Substitutions in an antibody Fv against a Massilia head-tail adaptor protein

The target was the head-tail adaptor protein from Massilia: MMNDRITLQRREAGEDRIGQPTQTWVDLAAVWAHVKFQTGAEAIRANAETSVVKASIRIRARQDVDAGMRAKFKTWLFEIKAPPLPDDRDPRFMFLVCEAVK

The starting Fv, numbered sequentially along each chain, was: VH: EVQLVESGGGLVQPGGSLRLSCAASGFTVSDYFVNWVRQAPGKGLEWVGFILAKANRYTTEYSTSVKGRFTISRDNSKNTLYLQMNSLRAEDTAVYYCARALSVFVLRFWGQGTLVTVSS VL: DIQMTQSPSSLSASVGDRVTITCRASSSLADTHWYQQKPGKAPKLLIYDTSNLESGVPSRFSGSGSGTDYTLTISSLQPEDFATYYCQQDFDDFATFGQGTKLEIK

The predicted pose of the binder on its target:
Amino acid sequence: MMNDRITLQRREAGEDRIGQPTQTWVDLAAVWAHVKFQTGAEAIRANAETSVVKASIRIRARQDVDAGMRAKFKTWLFEIKAPPLPDDRDPRFMFLVCEAVK
Amino acid sequence: EVQLVESGGGLVQPGGSLRLSCAASGFTVSDYFVNWVRQAPGKGLEWVGFILAKANRYTTEYSTSVKGRFTISRDNSKNTLYLQMNSLRAEDTAVYYCARALSVFVLRFWGQGTLVTVSS
Amino acid sequence: DIQMTQSPSSLSASVGDRVTITCRASSSLADTHWYQQKPGKAPKLLIYDTSNLESGVPSRFSGSGSGTDYTLTISSLQPEDFATYYCQQDFDDFATFGQGTKLEIK
Repeated sequence: MMNDRITLQRREAGEDRIGQPTQTWVDLAAVWAHVKFQTGAEAIRANAETSVVKASIRIRARQDVDAGMRAKFKTWLFEIKAPPLPDDRDPRFMFLVCEAVK
Repeated sequence: EVQLVESGGGLVQPGGSLRLSCAASGFTVSDYFVNWVRQAPGKGLEWVGFILAKANRYTTEYSTSVKGRFTISRDNSKNTLYLQMNSLRAEDTAVYYCARALSVFVLRFWGQGTLVTVSS
Repeated sequence: DIQMTQSPSSLSASVGDRVTITCRASSSLADTHWYQQKPGKAPKLLIYDTSNLESGVPSRFSGSGSGTDYTLTISSLQPEDFATYYCQQDFDDFATFGQGTKLEIK
């Protein structure tokens, strides 16, 4: 069930006025998603850090998304931590493994 | 430069078979999603089927109008996809396009098409 | 399958006009995509996921909609925009195109 709207972002390399490398974030696409925040119970069972907000974001499979990119959702900014995982039950979809950046 | 080139179209009798090719350049075909779309002369676009990437276990799907008669396959050594069309009917007459997708059905790069005519 | 009905099926307009083409689905969708096709050419992606402008497509093109009703808008028609336009749904297990809207010079 994809009722969440997210914006995917990537880094774009550039140069400042004196030719030094820079990095800026640019919007790649706005897409529908299902954002699932990791619950407290799930975090305890996984022995995960409680200070880090984690989410699994399910989107339609696409080939221009990879680890190190970001997803904006409402006031949340998530970093994509791993290469996207195809959904084994329906490989037309994939999961983004995410941690909030703030 | 991303490019797809369809070939293998021609005149075929009803009940016959034909294999179309989609030769890819500028990308590795096993890493991308590719769809087949057809357009009957003077008509609109009709989705035929897709093949997903190696990461997606090369999953295929077909429209109900062709399922059981058409098969998408690949030859990675030639960087080429195929559409095997069996039990052809007059309504299969169309220009056939292969297209590389951004997302499963969102078709960013298109070939120029190859014409298949099914006629006695 | 979800059916896509485009309105109008053809349209005459002048350079500079604001043009809106609509696409209505037989059941609620999440997104639509829009393609432009000129005679003898392959289709060209314009808008994906309802409102995302494809790279290299002029900003006079825009898309919007939700549920069953989606639109493609050209804010100021140019001579090169005379073509046939197709919407596409992919919400169910298949892709379905609308029947097309032919945009002609007046």

All structures and outcomes here were predicted by a model, and none was tested by experiment.

The first mutant combined light-chain L29K and D92E, and was predicted to improve binding. In CDR-L1, L29 had made no steady contact, whereas the lysine lay against target N3. In CDR-L3, D92 had only grazed target R92, and the glutamate formed a backbone hydrogen bond with it. Light-chain D93 also gained a backbone hydrogen bond to that arginine, and light-chain D90 settled against target R60. Neither substitution could be credited alone, and both entered the parent sequence.

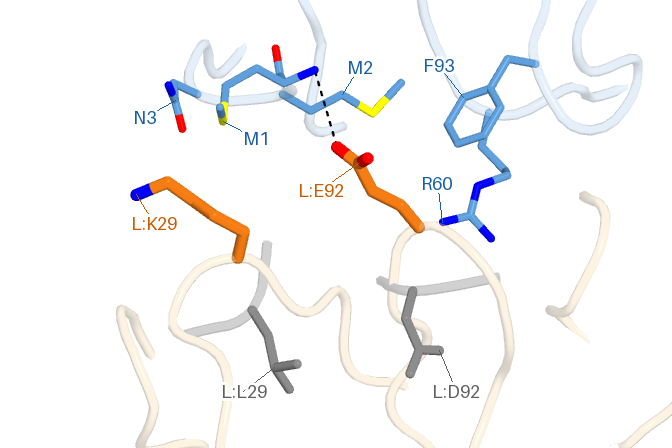
Light-chain L29K and D92E, with the old binder laid onto the new pose, showing old side chains in gray, new ones in orange, and target M1, M2, N3, R60 and F93 in blue. The close-ups each come from a single predicted structure, whose polar contacts are dashed; the text follows the consensus of the predictions, so the two can differ.

Heavy-chain F33M, in CDR-H1, left predicted binding about the same. Methionine kept the ring's packing against target A61 and Q63 but lost the backbone hydrogen bond to Q63, while heavy-chain L52 gained contact with target R92. A flexible hydrophobic side chain could apparently stand in for the ring. The parent sequence kept F33.

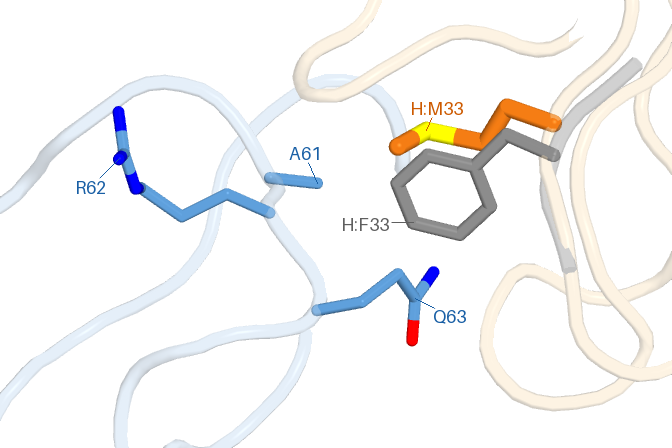
Heavy-chain F33M beside target A61, R62 and Q63.

With light-chain D93R, in CDR-L3, the Fv was about as likely to bind as the parent sequence, by the model. The aspartate had made a salt bridge and a backbone hydrogen bond with target R92. Arginine replaced these with packing against R92, bringing two positive charges together. The contacts did not explain why this reversal cost so little, and it was not adopted.

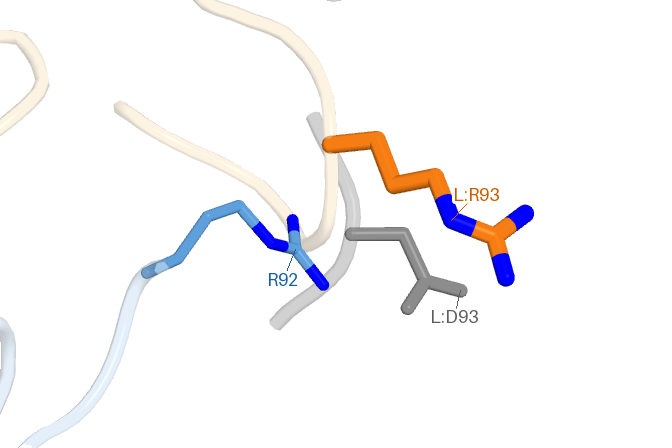
Light-chain D93R with target R92.

Heavy-chain F33Y and N56R together were predicted to impair binding. Tyrosine reproduced the contacts of phenylalanine with target A61 and Q63. In CDR-H2, N56 had only brushed target P86 and P91, while arginine rested on both and hydrogen bonded to the backbone of target P91 and F93. These added contacts did not account for the decline, which could have come from either substitution. Both were dropped.

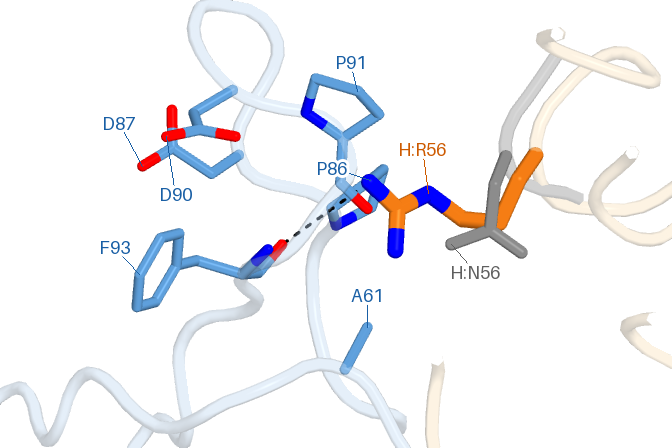
Heavy-chain N56R with target A61, P86, D87, D90, P91 and F93.

Heavy-chain F105I, in CDR-H3, made no appreciable difference to predicted binding. The phenylalanine had scarcely reached target R60, and isoleucine made no steady contact at all. Light-chain D31, D49 and N52 lost hydrogen bonds to target W32, R5 and A30, respectively, which suggested that neither those bonds nor the ring had contributed much. The parent sequence was unchanged.

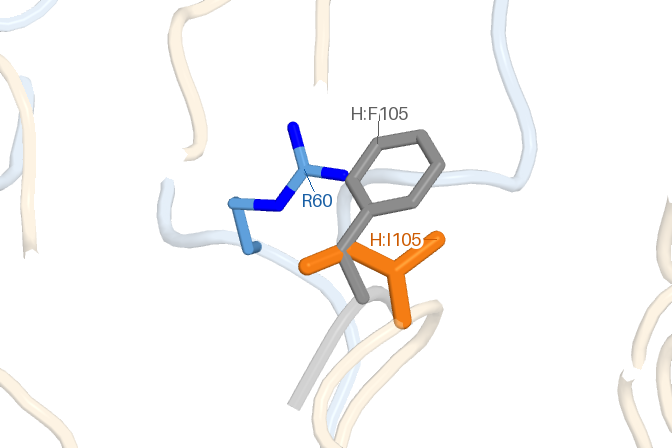
Heavy-chain F105I with target R60.

The heavy-chain F105Y mutant was more likely to bind, by the model. Tyrosine packed against target R60, where phenylalanine had made only a glancing contact. Light-chain D90 stopped packing against that arginine, and light-chain D31 lost its hydrogen bond to target W32. An aromatic ring with a polar hydroxyl is often a good partner for arginine, and the closer contact, which isoleucine had not supplied, plausibly outweighed those losses. Y105 joined the parent sequence.

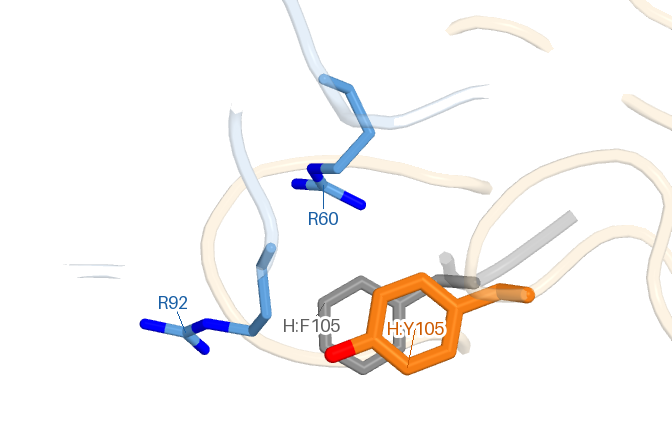
Heavy-chain F105Y with target R60 and R92.

Predicted binding stayed about level after light-chain D31E, in CDR-L1. Both acids formed a salt bridge with target R5, so the pairing appeared to accommodate an extra methylene group without profiting from it. The aspartate was retained.

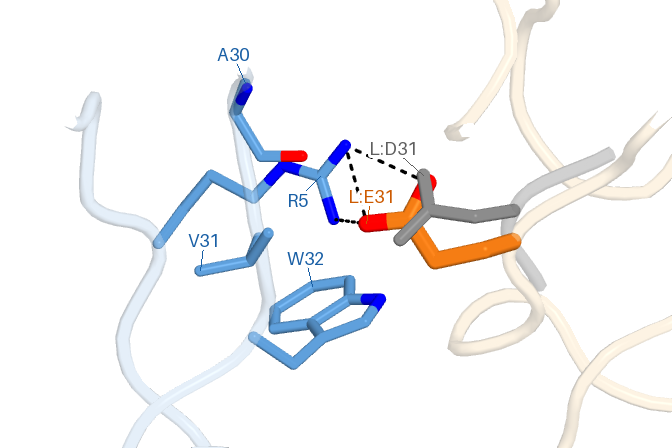
Light-chain D31E near target R5, A30, V31 and W32.

Light-chain S28V and N52D made the Fv less likely to bind, by the model. In CDR-L1, valine lost the faint contact that S28 had with target W32. In CDR-L2, N52 had skimmed target L28 and A29, and aspartate sat against A29. Heavy-chain R57 gained a hydrogen bond to the backbone of target D88. Placing a charge beside nonpolar side chains may have been costly, though the valine could also have been responsible. Neither substitution was kept.

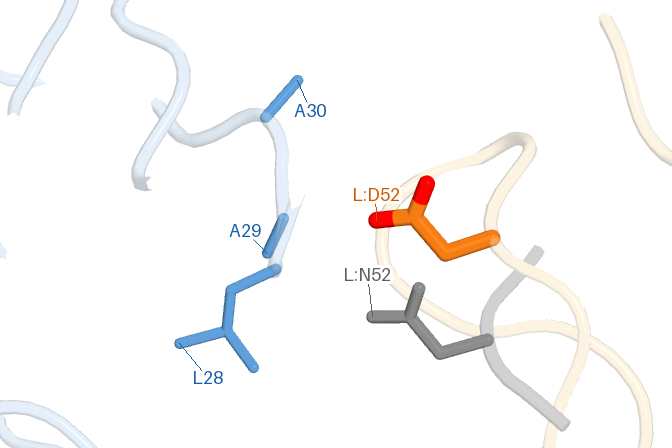
Light-chain N52D beside target L28, A29 and A30.

Pairing heavy-chain L52Y with light-chain D31E was predicted to impair binding greatly. The CDR-H2 leucine had lain against both target P91 and R92, but tyrosine kept only R92. The glutamate preserved the salt bridge to target R5. Heavy-chain F50 came away from target R92, and heavy-chain L102 and V104 lost their backbone-to-backbone hydrogen bonds with target Q63 and A61, although heavy-chain R57 gained a bond to the backbone of target D88. Since D31E alone had been neutral, the bulkier tyrosine was the likelier cause, perhaps by displacing the neighboring loop. The pair was discarded.

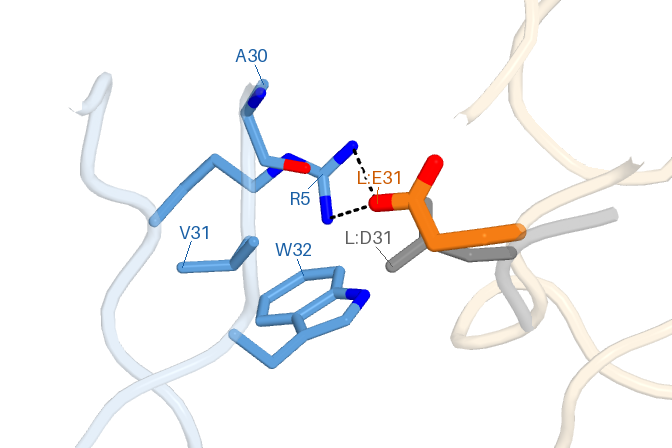
Light-chain D31E with target R5, A30, V31 and W32.

Heavy-chain F33W gave a mutant that was less likely to bind, by the model. Phenylalanine had covered target A61 and Q63, and tryptophan added contact with target R62 and a backbone hydrogen bond to Q63. The larger ring may have fitted awkwardly, but the contacts themselves offered no explanation. F33 stayed in the parent sequence.

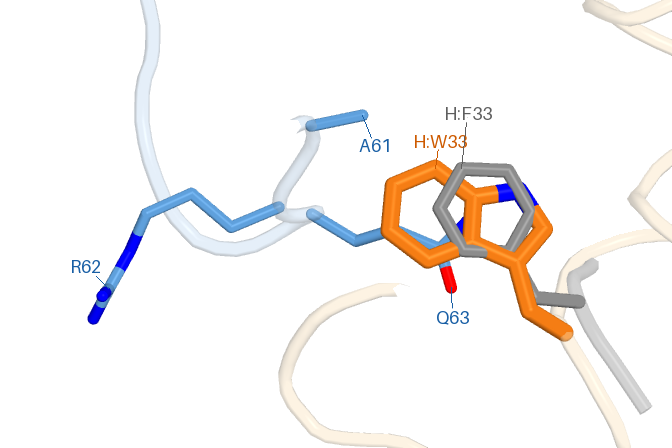
Heavy-chain F33W beside target A61, R62 and Q63.

Light-chain N52V was predicted to improve binding. The asparagine's marginal contacts with target L28 and A29 gave way to steady packing of valine against A29. Aspartate had reached the same alanine in an unfavorable double mutant, so the benefit probably came from matching a small nonpolar side chain to a nonpolar patch. V52 was carried into the parent sequence.

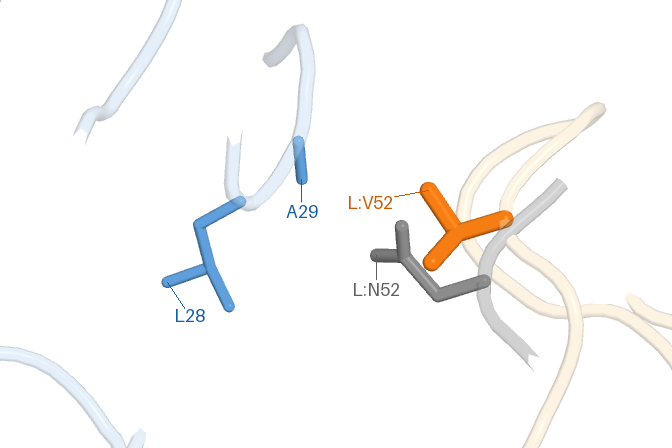
Light-chain N52V with target L28 and A29.

Heavy-chain A55K, in CDR-H2, had little effect on predicted binding. Alanine had just reached target P86, and lysine lightly touched both P84 and P86 without finding a charged partner. Heavy-chain Y32 gained contact with target Q63. Position 55 seemed to lie at the rim of the interface, and the alanine was kept.

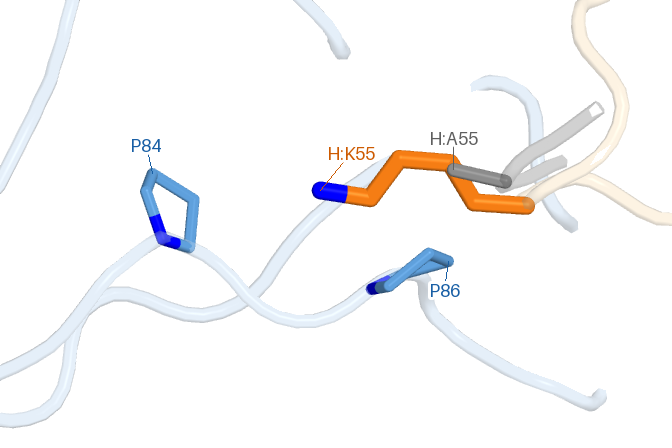
Heavy-chain A55K near target P84 and P86.

The mutant carrying heavy-chain F33W and V104L was far less likely to bind, by the model. Tryptophan again added contact with target R62. In CDR-H3, V104 had nestled against target R60, A61 and R92 and shared a backbone-to-backbone hydrogen bond with A61, and leucine retained only the R92 contact. Heavy-chain S103 also lost its bond to the A61 backbone, while light-chain K29 gained one to the backbone of target M2. F33W had already been unfavorable alone, and the longer leucine probably added to the damage by holding the loop away from the target. Neither was adopted.

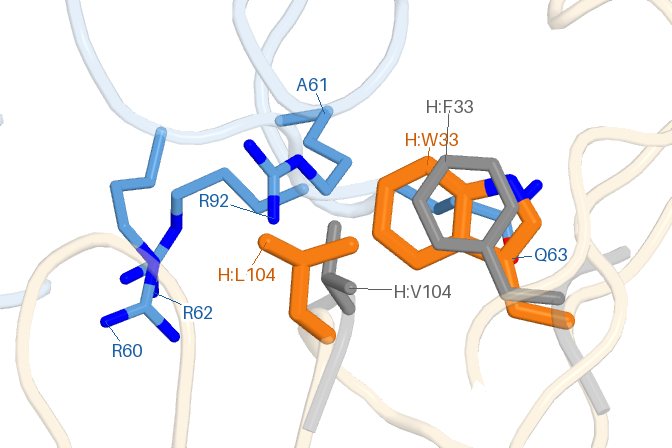
Heavy-chain F33W and V104L with target R60, A61, R62, Q63 and R92.

Light-chain D31E, now made in the parent sequence containing V52, was predicted neither to improve nor to impair binding appreciably. The salt bridge with target R5 persisted, and glutamate added a hydrogen bond to the backbone of target W32. That extra bond brought no evident advantage, and D31 remained.

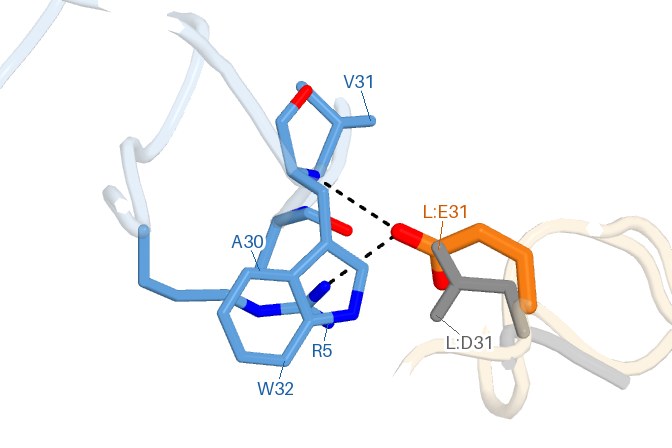
Light-chain D31E beside target R5, A30, V31 and W32.

Heavy-chain F33I was predicted to impair binding. Isoleucine still lay against target Q63, but lost the backbone hydrogen bond to it and the packing against target A61. Methionine had lost the same bond without penalty while still covering A61, which pointed to the missing A61 contact as the likelier cause. The parent sequence kept phenylalanine.

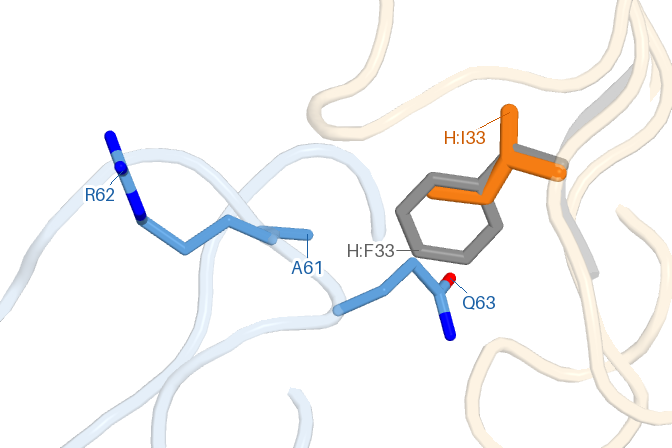
Heavy-chain F33I with target A61, R62 and Q63.

Heavy-chain D31E, in CDR-H1, left the Fv about as likely to bind as before, by the model. Both residues hydrogen bonded to target Q63 through their own backbone, so the length of the side chain presumably mattered little. The substitution was not carried forward.

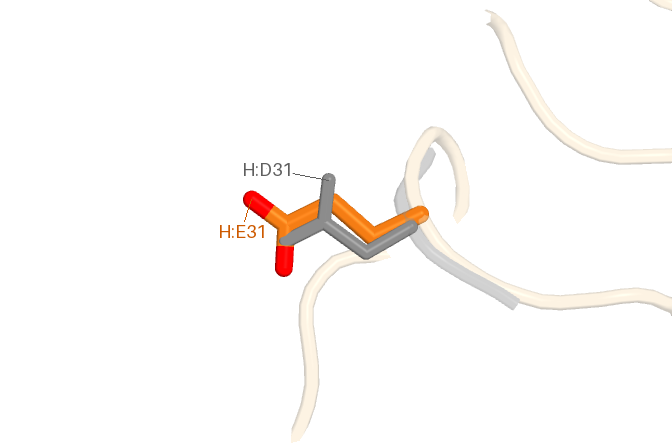
Heavy-chain D31E, with no target residue close enough to be drawn.

The best design overall carried heavy-chain F105Y and light-chain L29K, N52V and D92E. It was far more likely to bind than the starting Fv, by the model, and its interface was predicted with confidence. Its sequence was: VH: EVQLVESGGGLVQPGGSLRLSCAASGFTVSDYFVNWVRQAPGKGLEWVGFILAKANRYTTEYSTSVKGRFTISRDNSKNTLYLQMNSLRAEDTAVYYCARALSVYVLRFWGQGTLVTVSS VL: DIQMTQSPSSLSASVGDRVTITCRASSSKADTHWYQQKPGKAPKLLIYDTSVLESGVPSRFSGSGSGTDYTLTISSLQPEDFATYYCQQDFEDFATFGQGTKLEIK

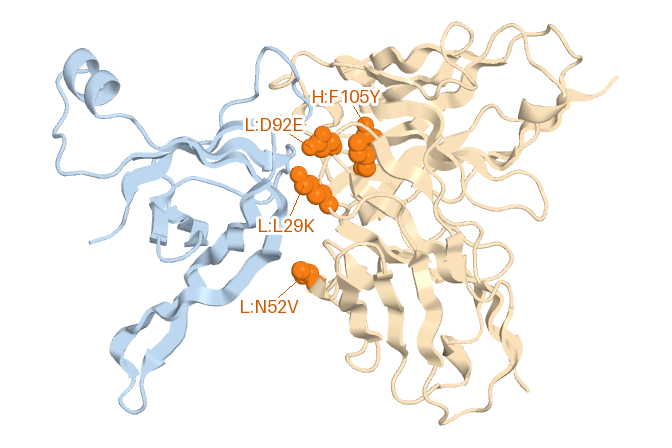
The whole final complex, with the target in pale blue, the binder in pale orange, and side chains that differ from the start as orange spheres.

The predictions favored a binder that fitted closely along the target stretch from R60 to D64. Heavy-chain L102, S103 and V104 hydrogen bonded to the backbone there, with the compact valine also touching target R60 and R92. At heavy-chain 105, tyrosine against target R60 was preferred to phenylalanine or isoleucine. Heavy-chain 33 was best served by a hydrophobic side chain of moderate size that spanned target A61 and Q63, either phenylalanine or methionine. Nearby, heavy-chain F50, L52 and T59 covered target P91 and R92, and heavy-chain R57 paired with target D88.

On the light chain, the favored design met the target's arginines with acids: D31 with target R5, D49 with target R62, D90 with target R60 and D93 with target R92. Either acid served at position 31, and the negative charge at 93 appeared dispensable. The predictions also favored a small nonpolar residue at light-chain 52 against target A29, and light-chain K29 and E92 as a pair, which in the final complex engaged target N3 and W32, and target R60, respectively.

The predictions argued against tryptophan or isoleucine at heavy-chain 33. With less certainty, because the evidence came from double mutants, they also argued against more bulk at heavy-chain 52 or 104, an acid at light-chain 52, and heavy-chain F33Y combined with N56R. Extra contacts did not reliably improve predicted binding, and both of the largest declines came with the loss of CDR-H3 hydrogen bonds to the target backbone.